Mutating an antibody Fv against a fungal bHLH protein

A binding site made of helices and an adjoining loop, with charged, amide and hydrophobic side chains mixed together, poses a chemical problem: polar groups that lose their water need new partners, while nonpolar ones need a close fit. Here that site belonged to a bHLH domain-containing protein from Dothideomycetes.

Target sequence: MSPSPSDPPAERPRLTEAQKKENHIRSEQKRREAIREGFDRLANIVPGMYGQGRSEAVVLEATIKYMRNKILERQQIIAEAQAKGINTTGWELPKETVEACEAQLKRVQEEQLQQQQQQQQQQNSK

Starting Fv: VH: QVQLKESGPGLVAPSQSLSITCTVSGLILAFLILNWVRQPPGKGLEWLGMIEPDDSTDYNSTLKSRLSISKDNSKSQIFLKMNSLQTIDDARYYCVRTRVTDNALDYWGQGTLVTVSA VL: QAVVTQESALTTSPGETVTLTCRSSTGAVADGNYANWVQEKPDHLFTGLIGATSIRVPGVPARFSGSLIGDKAALTITGAQTEDEAIYFCALWYSNQIVFGGGTKLTVL

This is the structural model for those sequences.
Amino acid sequence: MSPSPSDPPAERPRLTEAQKKENHIRSEQKRREAIREGFDRLANIVPGMYGQGRSEAVVLEATIKYMRNKILERQQIIAEAQAKGINTTGWELPKETVEACEAQLKRVQEEQLQQQQQQQQQQNSK
Amino acid sequence: QVQLKESGPGLVAPSQSLSITCTVSGLILAFLILNWVRQPPGKGLEWLGMIEPDDSTDYNSTLKSRLSISKDNSKSQIFLKMNSLQTIDDARYYCVRTRVTDNALDYWGQGTLVTVSA
Amino acid sequence: QAVVTQESALTTSPGETVTLTCRSSTGAVADGNYANWVQEKPDHLFTGLIGATSIRVPGVPARFSGSLIGDKAALTITGAQTEDEAIYFCALWYSNQIVFGGGTKLTVL
Repeated sequence: MSPSPSDPPAERPRLTEAQKKENHIRSEQKRREAIREGFDRLANIVPGMYGQGRSEAVVLEATIKYMRNKILERQQIIAEAQAKGINTTGWELPKETVEACEAQLKRVQEEQLQQQQQQQQQQNSK
Repeated sequence: QVQLKESGPGLVAPSQSLSITCTVSGLILAFLILNWVRQPPGKGLEWLGMIEPDDSTDYNSTLKSRLSISKDNSKSQIFLKMNSLQTIDDARYYCVRTRVTDNALDYWGQGTLVTVSA
Repeated sequence: QAVVTQESALTTSPGETVTLTCRSSTGAVADGNYANWVQEKPDHLFTGLIGATSIRVPGVPARFSGSLIGDKAALTITGAQTEDEAIYFCALWYSNQIVFGGGTKLTVL
């Protein structure tokens, strides 16, 4: 006895409230595992982070710094090549990428300066 | 045409502070990772520390309390300050670039000799 | 503090292949140590040769190659030349620290 095209679809078994909770927990575990695997991959790429994938904040900060430094190094390489008369067409990063890098660098430098000024004030007030 | 050129005091009295300047030309200092490295007479190399484009610093853990690295991008200069010098600090002091891509220590200055003498 | 160990001296002849090694006190040298090779010639002339284990600095002759051999980093000079007579330092990265080996004096006779 096979269903015809006009038959309503067979009713699937309804999930219990316990089954719905278990599926949610399992889905969240898979999401957290995927995130962890991503940090493990970053830790294997970013200098000084090997084996530190579980230190997510440390790895992320190091990754951001590494990306900024790579962008700046590319700009330096382009500048050197242009000074030697080499054609650098196609070497440039998107303008917005370079601008975002420069803006972030400026913010970090300002934070470092504020920290130095706070340290100096503490020493002077001893 | 890349040049890293160190200049320092030559002779320093014991217990005094050392200040060395590295002047960078042919490169844009603001984009560079730069290191200080020293070589005592007749001995090997010792890494002292580094400074990055974001002005963060890292120091040789055994010397950290005596070291300070800073820079002035407008003068294209990086500075090393070392406190409480003793004769064990006799060395030629070098300014060295690290490439970001491969961590190569590729460009070295000629170094400046520092002697600690009473 | 990690200790990085190199042969104190090696002798080779023009046209021969010679391999210098770099050992870490903390275990096997890995790509995460970004092994560096640096050449020192008279008078205090330092030139970077290799970074990240095997990446040649631009302008360095192709006879210089870097690798991992067993537990060590290695610098191989294939077809040594008389101008390769120098002191060779390796450096290993340990996170944000750099540790140099003691240097190998290479003599080319």

All structures and effects were computed, and none was measured in an experiment. Numbering runs sequentially along each chain rather than by an antibody scheme. Binder residues are marked VH or VL, and unmarked residues are the target's. Each trial was built on, and compared with, the best design so far.

1. VH Glu52→Trp + VH Asp54→Asn sent computed binding far down. In CDR-H2, VH Glu52 had formed a salt bridge with Lys65 and a hydrogen bond with Asn69, while VH Asp54 paired with Lys65 and Arg68. The variant could not be placed reliably on the target. Removing both acids from a basic patch was a likely cause, although the bulky indole may have contributed.

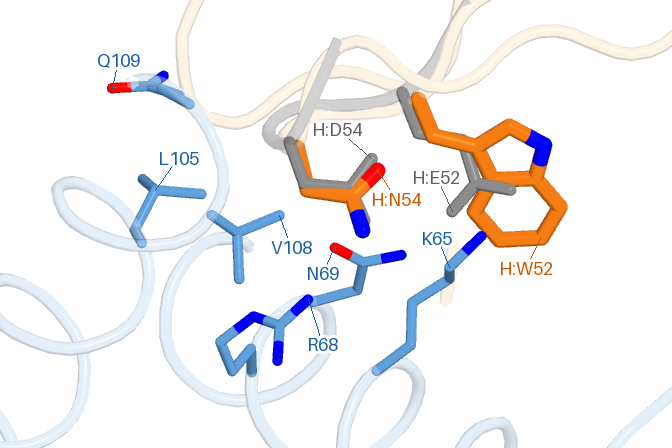
VH Glu52→Trp + VH Asp54→Asn laid onto the earlier pose near Lys65, Arg68 and Asn69, with old side chains gray, new ones orange and target residues blue. In every panel, a dashed line is a polar contact in that particular model; some don't hold up in repeat predictions, and the text doesn't count them.

2. VH Arg99→Tyr left predicted affinity about the same. The CDR-H3 arginine had only grazed Glu73. Tyrosine rested against it, and VH Asp55 picked up contact with Gln109, but this was not enough to displace the starting design.

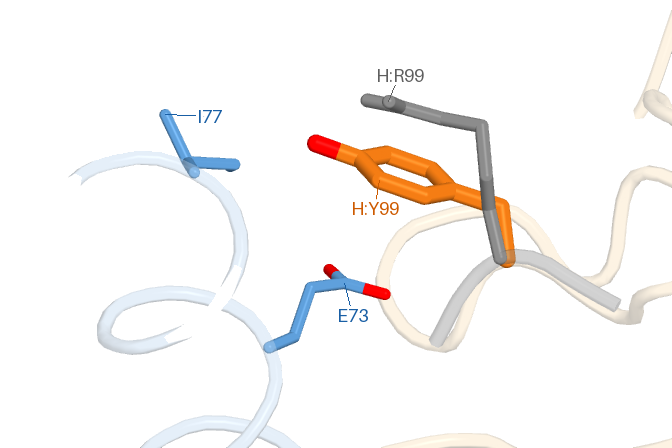
VH Arg99→Tyr with Glu73 and Ile77.

3. VH Gly26→Asp + VH Asp54→Ser + VH Val100→Ala was computed to be unfavorable. Serine gave up the salt bridges to Lys65 and Arg68, and VH Ser56 lost its hydrogen bond to Lys65. In CDR-H3, alanine kept the backbone hydrogen bond to Glu73 but no longer reached Tyr66. VH Asp26 stayed peripheral, and VH Ile33 gained contact with Asn69. Lost charge pairing, lost packing or both could explain the drop.

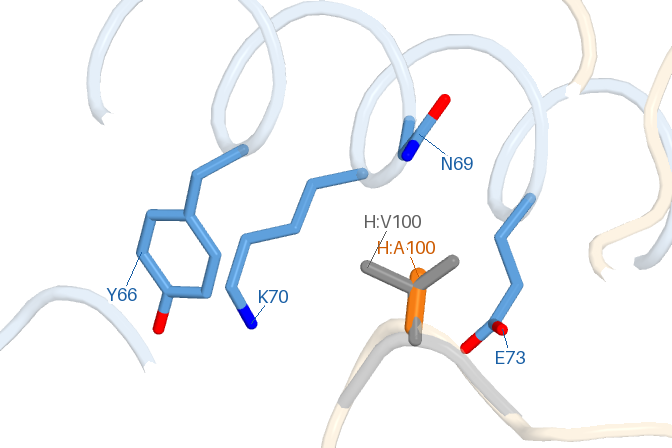
VH Val100→Ala with Tyr66, Asn69, Lys70 and Glu73.

4. VH Asp54→Asn + VL Ser95→Asp gave a large predicted loss, with no dependable binding arrangement. Asparagine resembles aspartate in shape but lacks the charge that had engaged Lys65 and Arg68. That again cast suspicion on VH position 54, though the new CDR-L3 acid, replacing a serine near Gly48 and Gln52, could also have hurt.

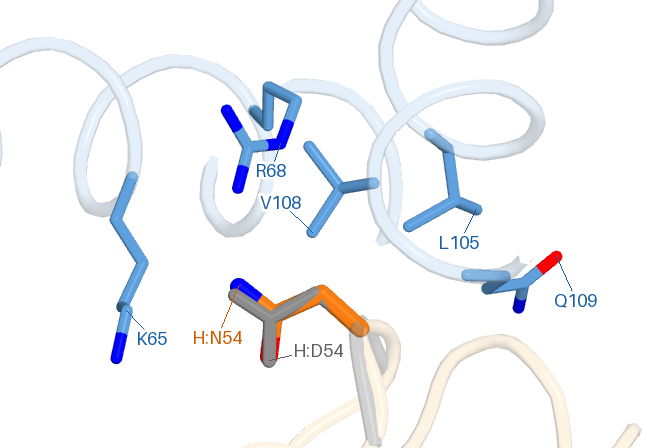
VH Asp54→Asn laid onto the earlier pose near Lys65, Arg68 and Val108.

5. With VL Ser95→Arg alone, computed binding went up, making this the best design so far. Like serine, arginine only brushed Gly48 and Gln52 in the target's loop. The contacts did not explain the gain.

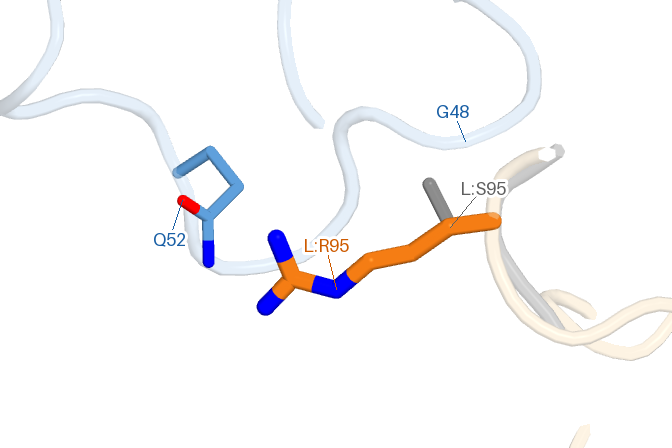
VL Ser95→Arg with Gly48 and Gln52.

6. Predicted affinity fell sharply with VH Leu27→Ile + VL Tyr34→Asp. In CDR-H1, isoleucine still met Gln76 but lost Glu80. In CDR-L1, aspartate stayed against Pro47 and added a hydrogen bond to the Gly48 backbone, while VH Thr101 lost its backbone hydrogen bond to Glu73. Trading an aromatic ring for a charge beside proline may have cost more than the new bond repaid, but neither mutation was tested alone.

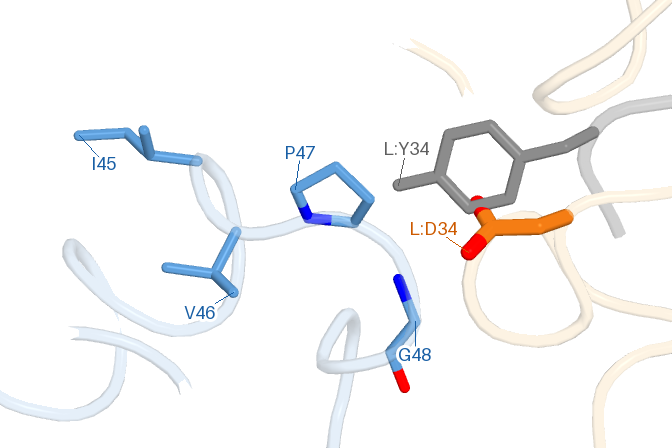
VL Tyr34→Asp with Ile45, Val46, Pro47 and Gly48.

7. VH Asp55→Ile + VL Asn33→His produced a predicted gain, and both were carried forward. VH Asp55 had touched Gln109 without forming a salt bridge, and isoleucine extended the contact to Gln112 and Leu113. VL Asn33 had lacked a steady partner, whereas histidine lay against Tyr50. Either the added hydrocarbon on the helix or the ring beside tyrosine could have supplied the benefit.

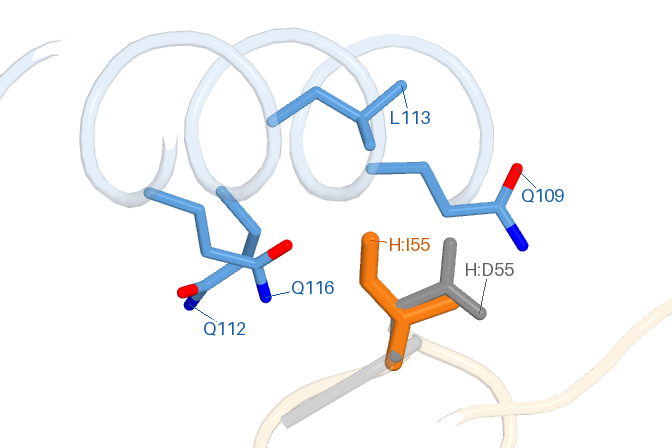
VH Asp55→Ile with Gln109, Gln112, Leu113 and Gln116.

8. Computed binding went down with VH Ser56→Phe + VL Tyr94→Phe. The serine had hydrogen-bonded to Lys65, whereas its replacement, lacking a hydroxyl, only skimmed Lys65 and Gln112. VL position 94 had no consistent target contact before or after.

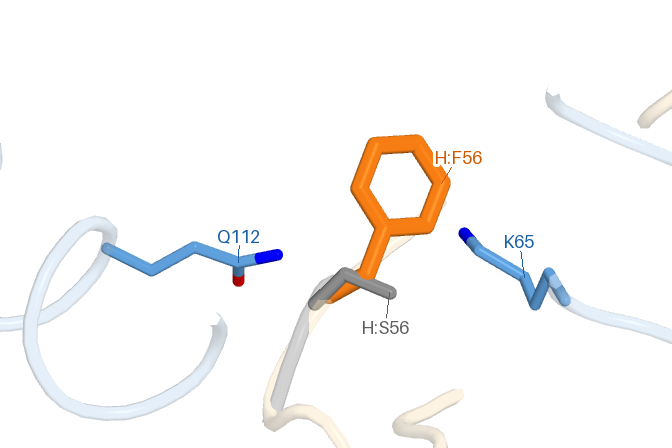
VH Ser56→Phe with Lys65 and Gln112.

9. VL Tyr94→Phe by itself was computed to be roughly neutral and was not kept. Neither ring engaged the target, although VH Leu32 gained contact with Gln76. This implicated VH Ser56→Phe in the previous loss, plausibly through the missing hydrogen bond.

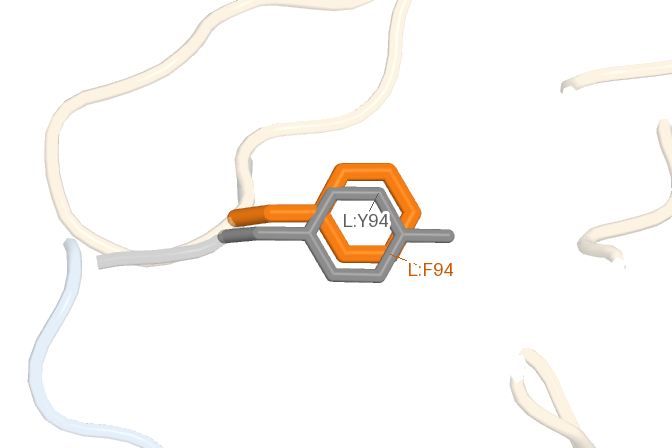
VL Tyr94→Phe, with no target residue close enough to draw.

10. VH Ile28→Ser + VH Phe31→Ile + VH Arg99→Lys brought a predicted loss. VH Ile28 had leaned on Gln76 and hydrogen-bonded to it through the backbone, but serine hardly reached it. VH Phe31 had covered Leu72, Gln75 and Gln76, and isoleucine dropped Gln75. Lysine, like arginine, made only glancing contact with Glu73, so the smaller CDR-H1 side chains seemed the likelier cause.

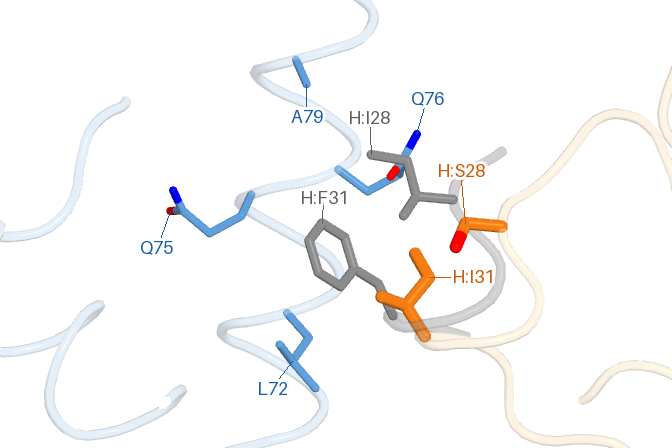
VH Ile28→Ser + VH Phe31→Ile with Leu72, Gln75, Gln76 and Ala79.

11. Predicted affinity rose with VH Asn103→Ser + VL Tyr94→Phe + VL Gln97→Asn, and all three joined the best design so far. The CDR-H3 serine touched Pro47 less than asparagine had, VL Phe94 just reached Gly48, and VL position 97 still had no steady partner. These contacts offered no clear explanation. Since VL Tyr94→Phe had been neutral alone, the gain probably involved at least one of the others.

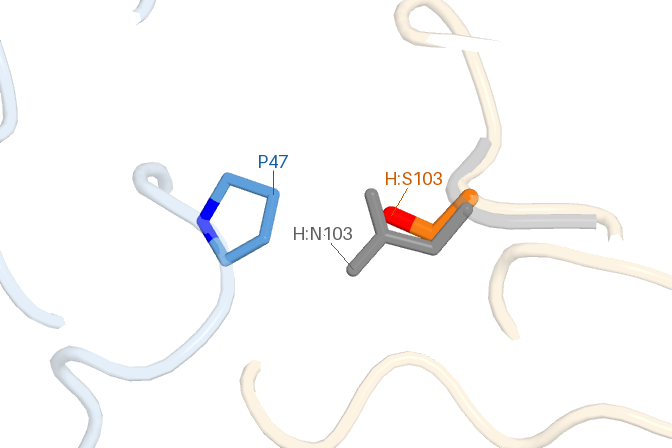
VH Asn103→Ser with Pro47.

12. VH Leu27→Tyr was computed to be unfavorable. Tyrosine kept leucine's contacts with Gln76 and Glu80 and even added a hydrogen bond to Glu80. The contacts left the loss unexplained, though a bond to a well-hydrated carboxylate often earns little, and the ring may have fitted less comfortably.

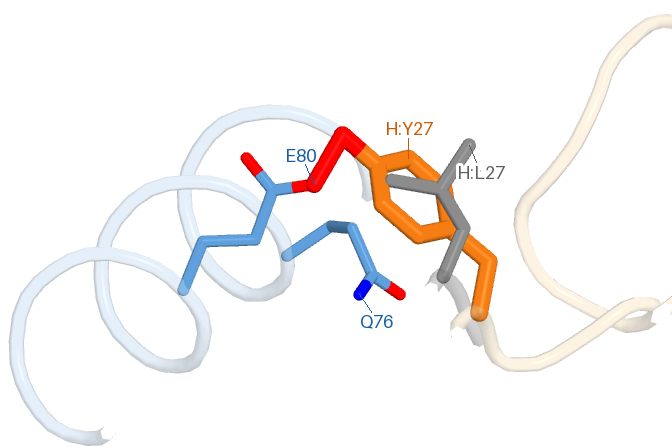
VH Leu27→Tyr with Gln76 and Glu80.

13. VH Glu52→Tyr + VH Asp54→Tyr + VL Ala30→Val caused a large predicted loss and left the binding position uncertain. Neutral rings replaced both acidic partners of the Lys65 and Arg68 patch, echoing trial 1. The CDR-L1 alanine had sat against Tyr50, so crowding by valine could not be excluded.

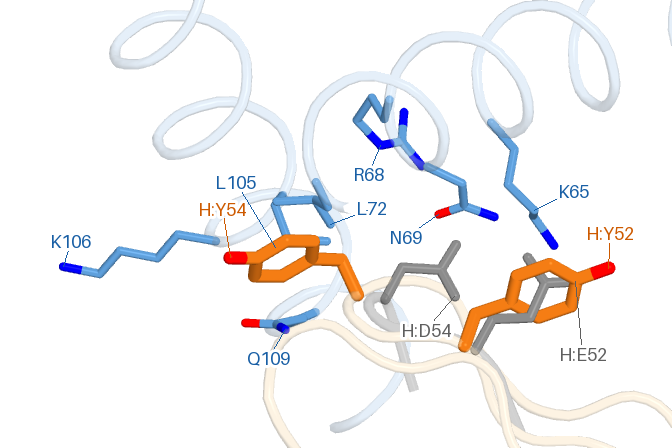
VH Glu52→Tyr + VH Asp54→Tyr laid onto the earlier pose near Lys65, Arg68 and Asn69.

14. VH Ile55→Phe made no appreciable difference to computed binding, so isoleucine stayed. In the best design so far it contacted Gln109 and Gln112, and phenylalanine reached Leu113 as well. The position apparently accepted either hydrophobic shape.

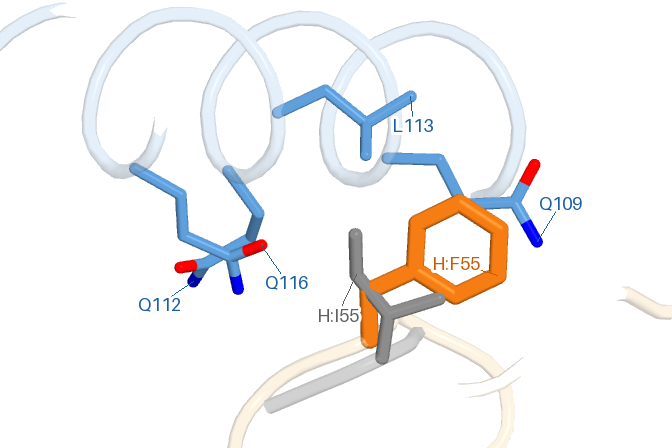
VH Ile55→Phe with Gln109, Gln112, Leu113 and Gln116.

The overall best came from trial 11 and carried VH Asp55→Ile + VH Asn103→Ser + VL Asn33→His + VL Tyr94→Phe + VL Ser95→Arg + VL Gln97→Asn. Its predicted binding was far better than at the start, with moderate confidence in the modelled interface.

Final Fv: VH: QVQLKESGPGLVAPSQSLSITCTVSGLILAFLILNWVRQPPGKGLEWLGMIEPDISTDYNSTLKSRLSISKDNSKSQIFLKMNSLQTIDDARYYCVRTRVTDSALDYWGQGTLVTVSA VL: QAVVTQESALTTSPGETVTLTCRSSTGAVADGHYANWVQEKPDHLFTGLIGATSIRVPGVPARFSGSLIGDKAALTITGAQTEDEAIYFCALWFRNNIVFGGGTKLTVL

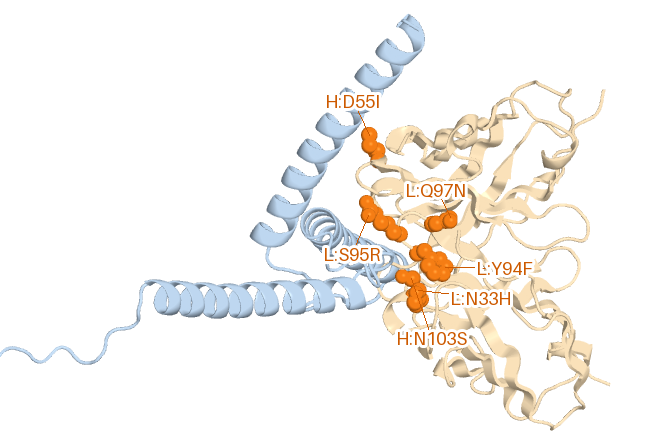
The final complex, with the target pale blue, the binder pale orange and side chains that differ from the start as orange spheres.

The predictions favored acids at VH positions 52 and 54 and a small hydrogen-bonding side chain at VH 56, facing the Lys65 and Arg68 patch. Every variant without VH Asp54 fared worse, though each carried other mutations too. Along the same helix, they favored keeping hydrophobic VH Leu27, VH Ile28, VH Phe31 and VH Val100, with VH Thr101 hydrogen-bonded to Glu73. VH position 55 suited a hydrophobic side chain against Gln109 and Gln112.

Around the target's loop, the favored design had VL His33 against Tyr50, VL Tyr34 and VL Trp93 against Pro47, and VL Arg95, the only mutation to give a predicted gain alone. In the final model, that arginine hydrogen-bonded to Gln52, made a backbone hydrogen bond with Gly48 and contacted Val58. The predictions argued against neutralizing the CDR-H2 acid pair, shrinking the CDR-H1 hydrophobes or putting large rings at VH 27 or VH 56, and more tentatively against aspartate at VL 34 or VL 95.